Biochemist: The target is a DnaA-like protein from Chitinophaga: MRKKIIFPCSRYPRLSEELMTRICSALQLRIEVLISGRNSKEVACARQVICHLFCSFSDLSFGQIGTLIGRSRPAVYYNNSEAIKHLQTKDQLFVNYWLKSIRIILKSMDELPLEMFEKKQYIRCK

The starting binder is this nanobody, numbered sequentially along its chain: EVQLVESGGGLVQAGGSLRLSCVASGITISGHLLAWYRQPPGNERDWVATIYLDILDYADSVKGRFTVSRDNAKNTLYLQMNSLEPEDTATYYCWDENKKIWGQGTLVTVSS

In silico complex, binder last:
Amino acid sequence: MRKKIIFPCSRYPRLSEELMTRICSALQLRIEVLISGRNSKEVACARQVICHLFCSFSDLSFGQIGTLIGRSRPAVYYNNSEAIKHLQTKDQLFVNYWLKSIRIILKSMDELPLEMFEKKQYIRCK
Amino acid sequence: EVQLVESGGGLVQAGGSLRLSCVASGITISGHLLAWYRQPPGNERDWVATIYLDILDYADSVKGRFTVSRDNAKNTLYLQMNSLEPEDTATYYCWDENKKIWGQGTLVTVSS
């Protein structure tokens, strides 16, 4: 039952686009660069952060995350694995980008109407 | 059956310390993104601190004074609050981002 309580991005496709836009803005990256073939250290790091964030906290499949960022399903697997390694080693660039991105998620509780995410809470009343 | 229960709040003088606890039941919180929030009287709920794996983060207003930690064996999230100021007066809530669950809150009152 792998209860990842998650952003319901598959039901609300504009939600994934909004989160992506806010994260890219926080990282000072354009979405076009993120989905491009550009492979600078910063862009590769951003892809890893975004993959891990959506893999961990959204209901998107790896294929759907790939569509979101212009990458194949195996590339999403790879980026998520690299993200986990960087979290464990506390890679400086990765942690900086991770903290900026996760604050976007956490501030969604404060700045975005998080009622879009609360669907499971309403359902949880069983 | 999944719930988070905060405790450790109370009245304390400015400059004092408190340790808040958030005990999880019905889930294992190891590996989850966990956070503390607070809601000052008459104001919005504000983010305070986050722990994910071994990565910690703090709001600027509490950095250097508060420490978030986790004891996986006790399935408990902690917030150590030092050098408390009257502006820290609030109801403190724990949050599990993986489960989207709030605790019920614990009141901290800091008097001058």

Structural biologist: Every structure and every change in binding here is computed rather than measured.

Biochemist: First round: do p.Thr50Gln and p.Tyr52Arg make the nanobody bind better?

Structural biologist: No, it is predicted to bind far worse, with no reliable pose. Both positions are in CDR2. In the starting design, our incumbent, Thr50 rests against target Leu106, while Tyr52 hydrogen-bonds to target His52 and lies against Phe57 and Trp98. Long polar side chains may suit that largely hydrophobic surface poorly, though either edit could be responsible.

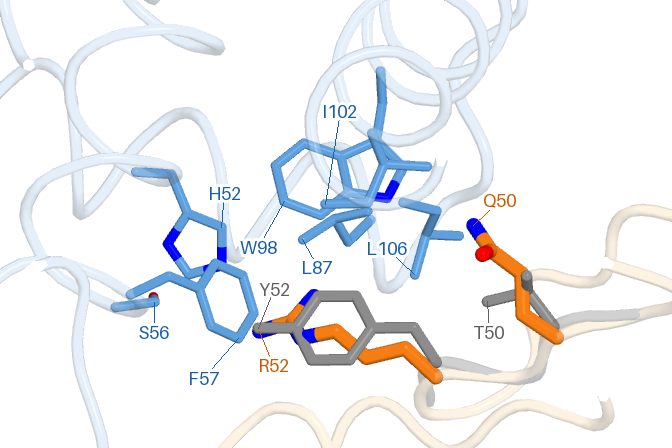
p.Thr50Gln and p.Tyr52Arg are overlaid on the earlier pose near target His52, Phe57, Trp98 and Leu106, with old side chains gray, new ones orange and target residues blue. Each close-up shows one of several predicted models, with close polar atoms joined by dashes; a bond that most other predictions lack is treated as absent in the text.

Biochemist: Does p.Lys100Asn, in CDR3, strengthen binding?

Structural biologist: No, predicted binding gets much weaker, and the placement becomes uncertain. Lys100 lies along Ile5 and Ile6 in a target loop. Lysine has a long hydrocarbon stem beneath its charge, and the short, polar asparagine probably cannot replace it.

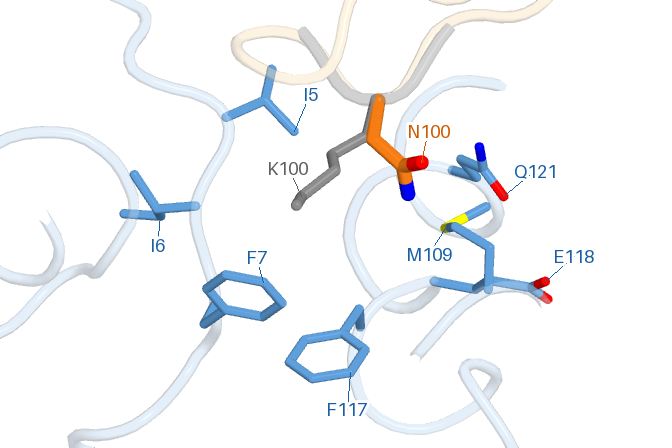
p.Lys100Asn is overlaid on the earlier pose near target Ile5, Ile6 and Phe117.

Biochemist: Does p.Asp57Glu render the binder less effective?

Structural biologist: Yes, far less effective in the prediction, which gives no dependable pose. Asp57 in CDR2 forms a salt bridge with target Arg103 and touches Leu99. Glutamate keeps the charge but adds a methylene, so I infer that reach and geometry matter here.

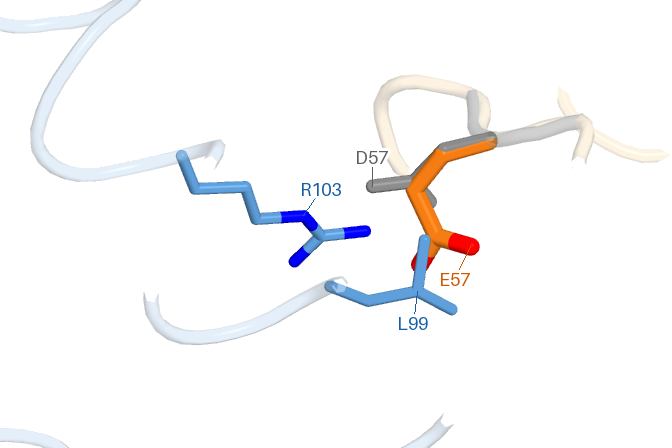
p.Asp57Glu is overlaid on the earlier pose beside target Leu99 and Arg103.

Biochemist: How does binding shift, if at all, with p.Thr50Leu and p.Tyr52Met?

Structural biologist: It shifts sharply downward in the model, and no convincing pose emerges. Both replacements are hydrophobic, so greasiness alone seems insufficient. Methionine lacks the ring and hydroxyl that Tyr52 offers target His52, Phe57 and Trp98, and leucine might crowd target Leu106.

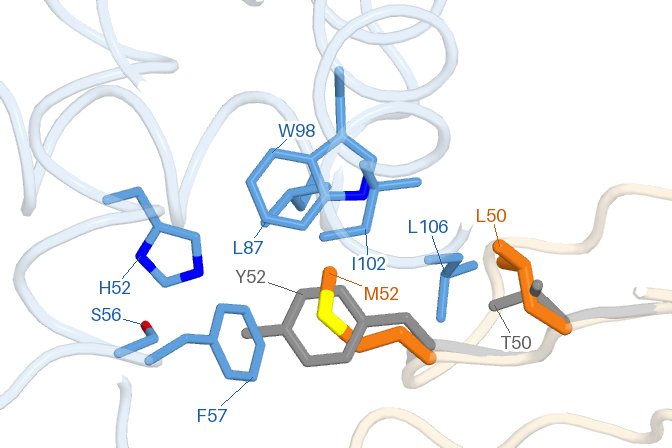
p.Thr50Leu and p.Tyr52Met are overlaid on the earlier pose near target His52, Phe57, Trp98 and Leu106.

Biochemist: Are p.Asp54Trp and p.Ile55Tyr tolerated without loss of affinity?

Structural biologist: No, much of the predicted affinity is lost, along with any trustworthy pose. In CDR2, the backbone of Asp54 hydrogen-bonds to target Lys90, and Ile55 nestles against Lys90, Val95 and Leu99. The large rings may overfill this spot, but I can't apportion the damage.

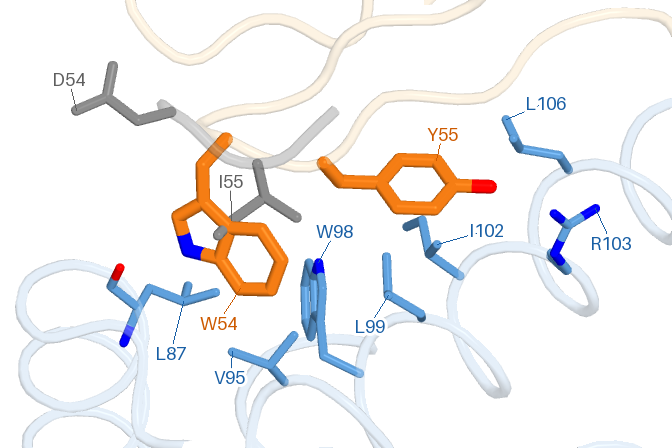
p.Asp54Trp and p.Ile55Tyr are shown with target Leu87, Val95, Trp98 and Leu99.

Biochemist: Is the variant with p.Leu33Met and p.Asp57Thr worth synthesizing if I want tighter binding?

Structural biologist: No, it is expected to bind far worse, and it docks differently. Leu33 in CDR1 touches target Phe57, Ile102 and Leu106, whereas Met33 meets Leu99, Ile102 and Arg103. Thr57 still reaches target Leu99 but, being neutral, loses the salt bridge to Arg103. Either change could be what moves the binder.

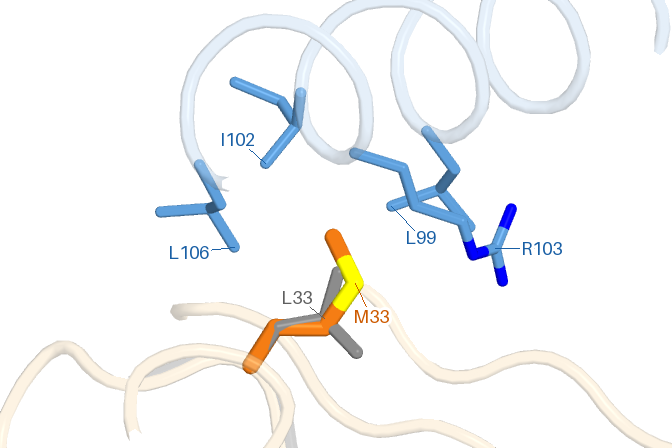
p.Leu33Met is shown near target Leu99, Ile102, Arg103 and Leu106, with the old binder laid onto the new pose.

Biochemist: Does p.Tyr58Gln make it bind better?

Structural biologist: No, modelled binding is far worse, and the pose is unresolved. Tyr58 in CDR2 hydrogen-bonds to target Arg103 through its backbone, which glutamine could also do, so the contacts don't explain this. Perhaps the ring supports the nanobody's own structure.

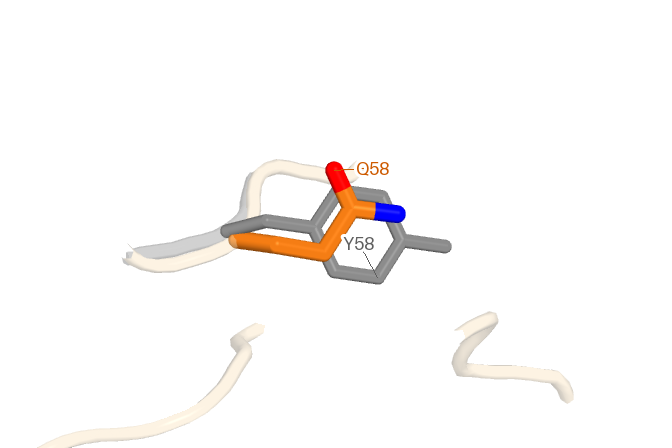
p.Tyr58Gln is overlaid on the earlier pose, with no target residue close enough to be drawn.

Biochemist: Does p.Tyr52Met on its own strengthen binding?

Structural biologist: No, computed binding gets much weaker, with no credible pose. This round isolates position 52: replacing the tyrosine is enough for a large predicted loss. Its hydrogen bond to target His52, its fit against Phe57 and Trp98, or both, appear important.

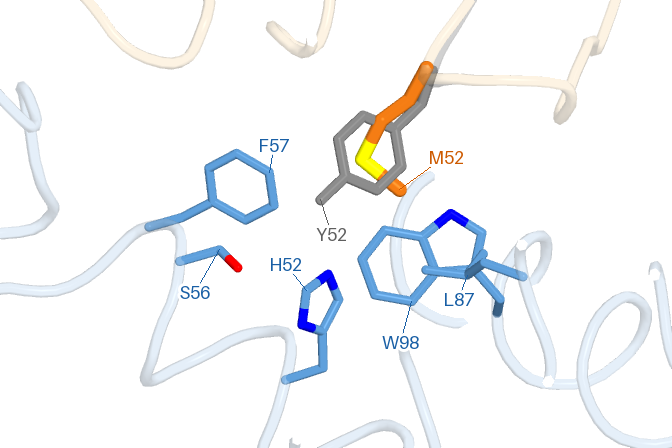
p.Tyr52Met is overlaid on the earlier pose near target His52, Phe57 and Trp98.

Biochemist: Do p.Thr50Leu and p.Tyr58Ile render the binder less effective?

Structural biologist: Yes, it is predicted to be far less effective, and it can't be placed reliably. Leucine adds bulk where Thr50 meets target Leu106, and isoleucine removes the ring from Tyr58, whose backbone bonds to target Arg103. Since replacing Tyr58 alone is already costly, this says little about position 50.

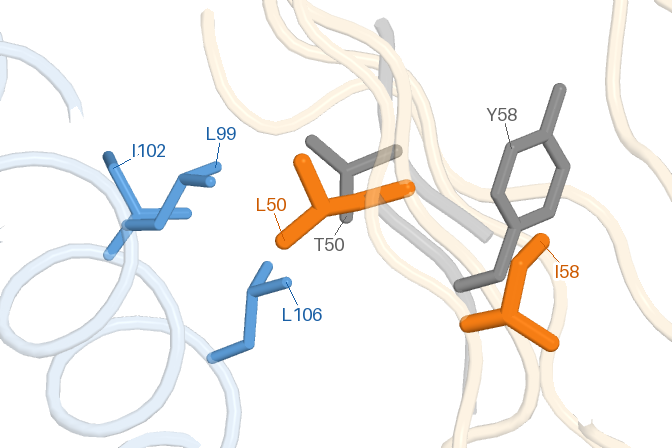
p.Thr50Leu and p.Tyr58Ile are shown with target Leu99, Ile102 and Leu106.

Biochemist: How does binding shift with p.Ala35Phe and p.Ile55Tyr?

Structural biologist: It shifts far downward in the prediction, leaving the pose in doubt. Ala35 in CDR1 has no consistent contact with the target, so a ring there might disturb the nanobody itself. Tyrosine could also be too large for the place Ile55 occupies by target Val95 and Leu99.

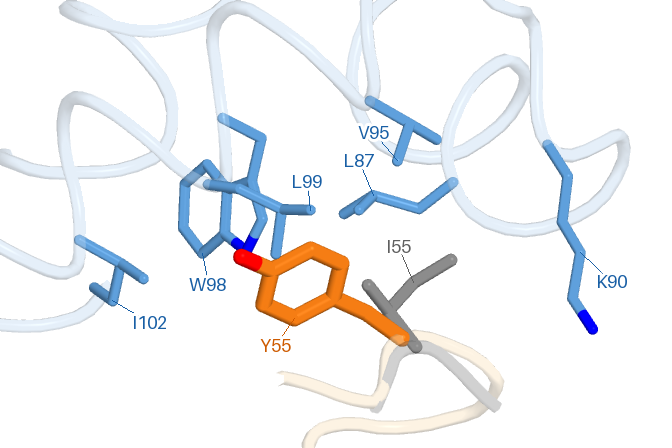
p.Ile55Tyr is overlaid on the earlier pose near target Lys90, Val95 and Leu99.

Biochemist: Are p.Asp57Tyr and p.Glu97Val tolerated without loss of affinity?

Structural biologist: No, predicted affinity falls steeply, and no pose is dependable. Tyrosine cannot make Asp57's salt bridge to target Arg103, and valine shortens the CDR3 side chain that touches target Phe57. The result fits a need for aspartate at 57, but leaves valine's part unknown.

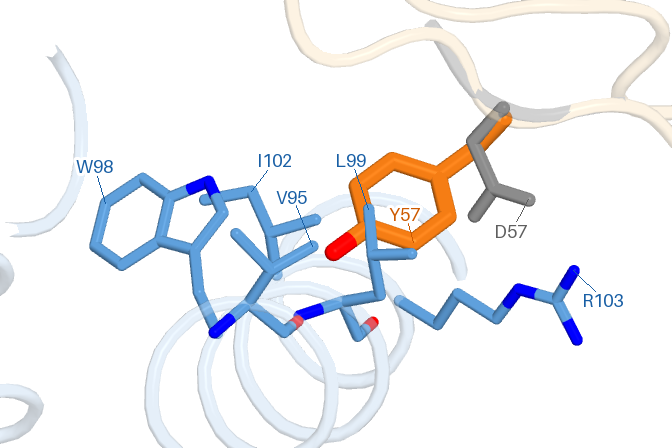
p.Asp57Tyr is overlaid on the earlier pose near target Leu99, Ile102 and Arg103.

Biochemist: Is the variant with p.Ile55Phe and p.Asn98Arg worth synthesizing?

Structural biologist: No, it is expected to bind far worse, without a well-defined pose. A ring replaces Ile55 against target Lys90, Val95 and Leu99, and a long cation replaces Asn98, in CDR3, against target Phe57. Aromatics at 55 keep accompanying large losses, though always alongside another edit.

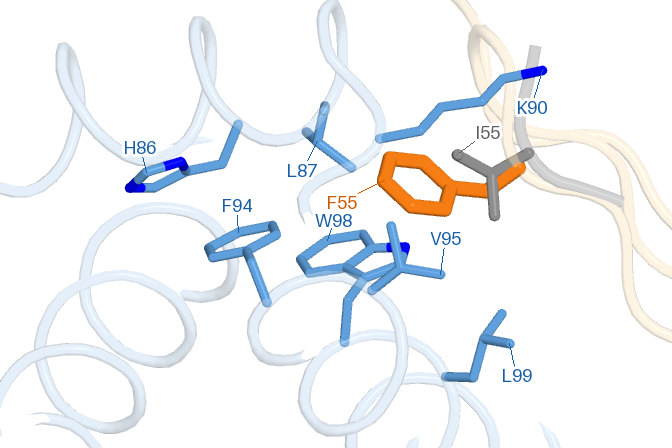
p.Ile55Phe is overlaid on the earlier pose near target Lys90, Val95 and Leu99.

Biochemist: Does p.Asn98Ser make it bind better?

Structural biologist: No, it binds worse in the model, though the drop is less severe. Asn98 sits against target Phe57, while Ser98 only grazes Lys4, Ile5, Ile6 and Phe57. Serine is probably too short for firm contact. The starting design is still the incumbent.

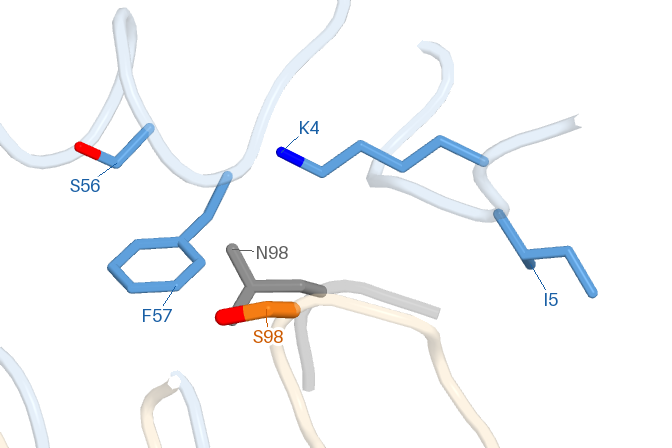
p.Asn98Ser is shown with target Lys4, Ile5 and Phe57.

Biochemist: Do p.Leu56Ala and p.Glu97Phe strengthen binding?

Structural biologist: Yes, they strengthen predicted binding, and this variant becomes the incumbent. Position 56 in CDR2 only brushes target Leu99, before and after. Glu97 touches target Phe57, whereas Phe97 settles against Ile6, Leu106 and Met109. A ring plausibly suits that hydrophobic patch better than a carboxylate, although neither edit is tested alone.

The pose also shifts. Binder Tyr52 now leans against target His52 as well as bonding to it, and binder Lys99 comes up against target Lys4, bringing like charges together. Binder Tyr37 loses its hydrogen bond to the backbone of target Leu106, and both it and binder Trp95 leave target Met109.

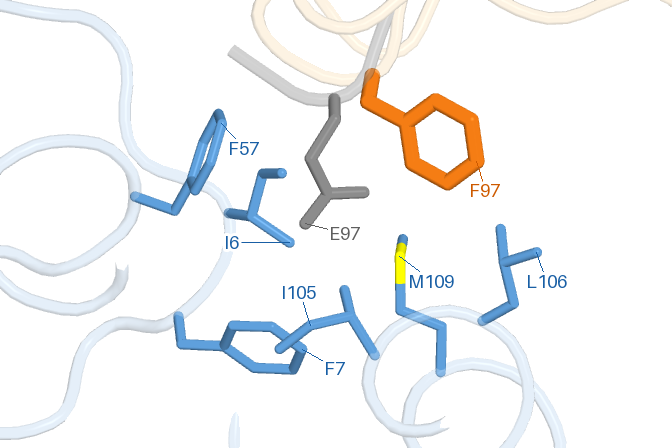
p.Glu97Phe is shown with target Ile6, Phe57, Leu106 and Met109.

Biochemist: Do p.Leu53Ile and p.Phe97His render that incumbent less effective?

Structural biologist: No, it is predicted to be about equally effective, so neither edit is kept. Ile53 in CDR2 touches target Leu87 just as leucine does. The smaller, more polar His97 retains target Leu106 but gives up Ile6 and Met109. Binder Leu33 picks up target Ile6 and Leu106, and binder Asn98 reaches target Lys4, while binder Trp47 leaves Leu106. These gains and losses may roughly cancel.

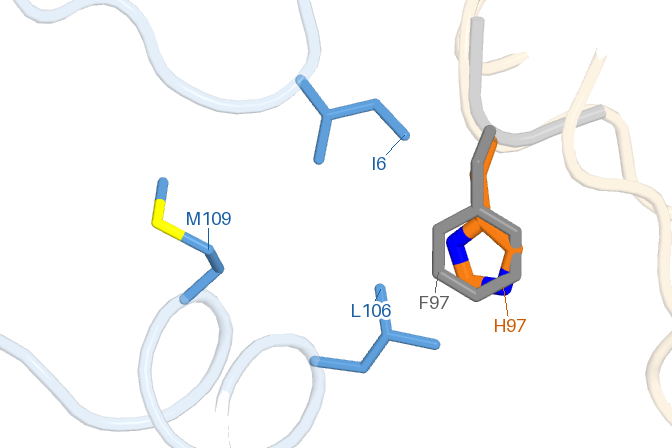
p.Phe97His is shown with target Ile6, Leu106 and Met109.

Biochemist: How does binding shift with p.Lys99Ala?

Structural biologist: It shifts upward in the prediction, making this the new incumbent, with Ala56 and Phe97 retained. Lys99 in CDR3 presses against the similarly charged target Lys4, while Ala99 merely skims target Lys119. Binder His32 now contacts target Lys4, binder Asn98 hydrogen-bonds to that lysine's backbone, and binder Leu33 reaches target Ile6. I infer that removing repulsion and bulk lets this target loop sit closer.

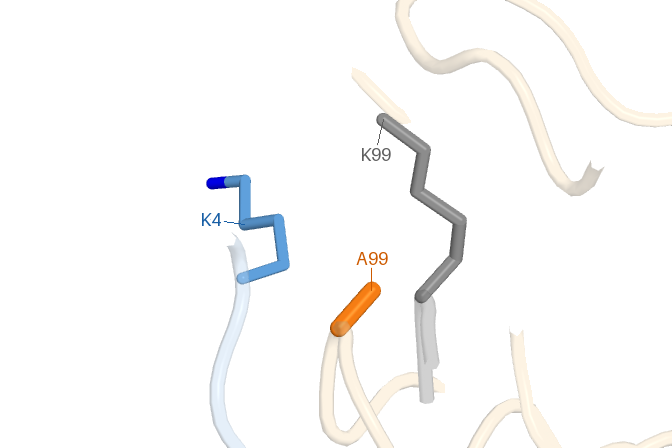
p.Lys99Ala is shown beside target Lys4.

Biochemist: Are p.His32Trp and p.Tyr52Val tolerated without loss of affinity?

Structural biologist: No, the predicted loss is large, so the incumbent stays. His32 in CDR1 touches target Lys4, but Trp32 finds no stable partner. Val52 meets target Ile102 and forfeits the tyrosine's interactions with His52, Phe57 and Trp98. The pose shifts: binder Leu33 trades target Ile102 for Met109, binder Leu53 gains target Trp98, binder Ile55 gains target Leu87, and binder Trp47 and Thr50 both leave target Leu106. Losing Tyr52 could explain the drop, but the tryptophan may contribute.

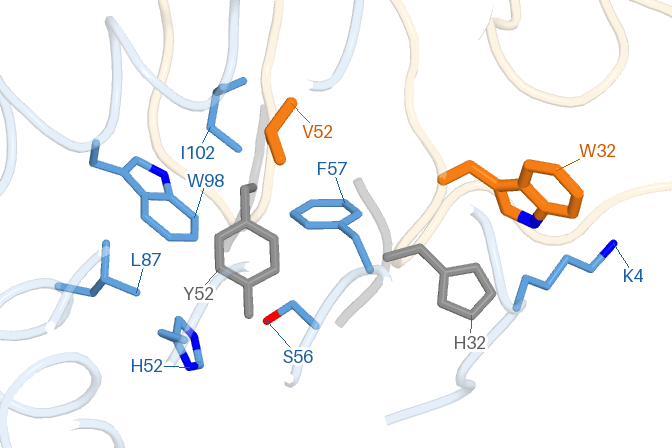
p.His32Trp and p.Tyr52Val are shown with target Lys4, His52, Phe57, Trp98 and Ile102.

Biochemist: Which design comes out best overall?

Structural biologist: The one carrying p.Leu56Ala, p.Glu97Phe and p.Lys99Ala. It is predicted to bind far better than the start, with a confidently modelled interface: EVQLVESGGGLVQAGGSLRLSCVASGITISGHLLAWYRQPPGNERDWVATIYLDIADYADSVKGRFTVSRDNAKNTLYLQMNSLEPEDTATYYCWDFNAKIWGQGTLVTVSS

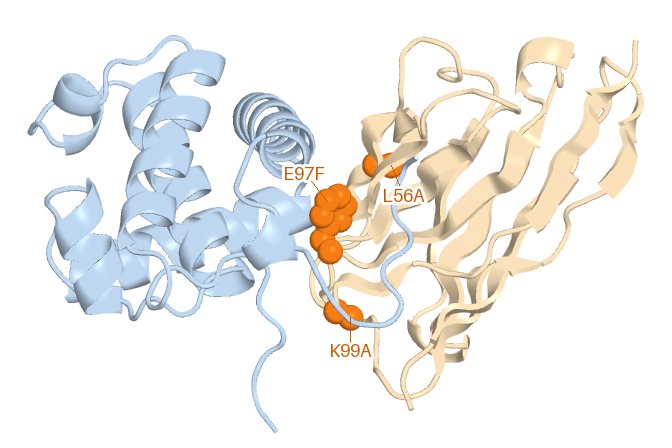
The whole final complex has the target in pale blue, the binder in pale orange and the side chains that differ from the start as orange spheres.

Biochemist: So what does this target want from a binder?

Structural biologist: The predictions favor closely fitted hydrophobic contacts on its helices, with well-placed polar anchors. In CDR2, that means Tyr52 against target His52, Phe57 and Trp98, and the short acidic Asp57 paired with target Arg103. They also favor keeping Tyr58, for reasons the contacts leave unclear. Aliphatic side chains complete the surface: binder Leu33 on target Ile6, Phe57 and Ile102, binder Leu53 on target Leu87, and binder Ile55 on target Val95 and Leu99. Binder Trp47 and Thr50 cover target Leu106.

In CDR3, the best design puts phenylalanine at 97 against target Ile6, Leu106 and Met109, although histidine does about as well when paired with Ile53. Position 99 is favored small and neutral. Binder Asn98 and Lys100 hydrogen-bond to the target's backbone from Lys4 to Ile6, and Lys100 also lies against target Phe117 and Lys119.

The predictions argue against a positive charge at 99 beside target Lys4, against shortening 98 or 100, and against replacing Tyr52, Asp57 or Tyr58. Extra bulk at 50 or 55 also looks unfavorable, though that evidence comes only from paired edits.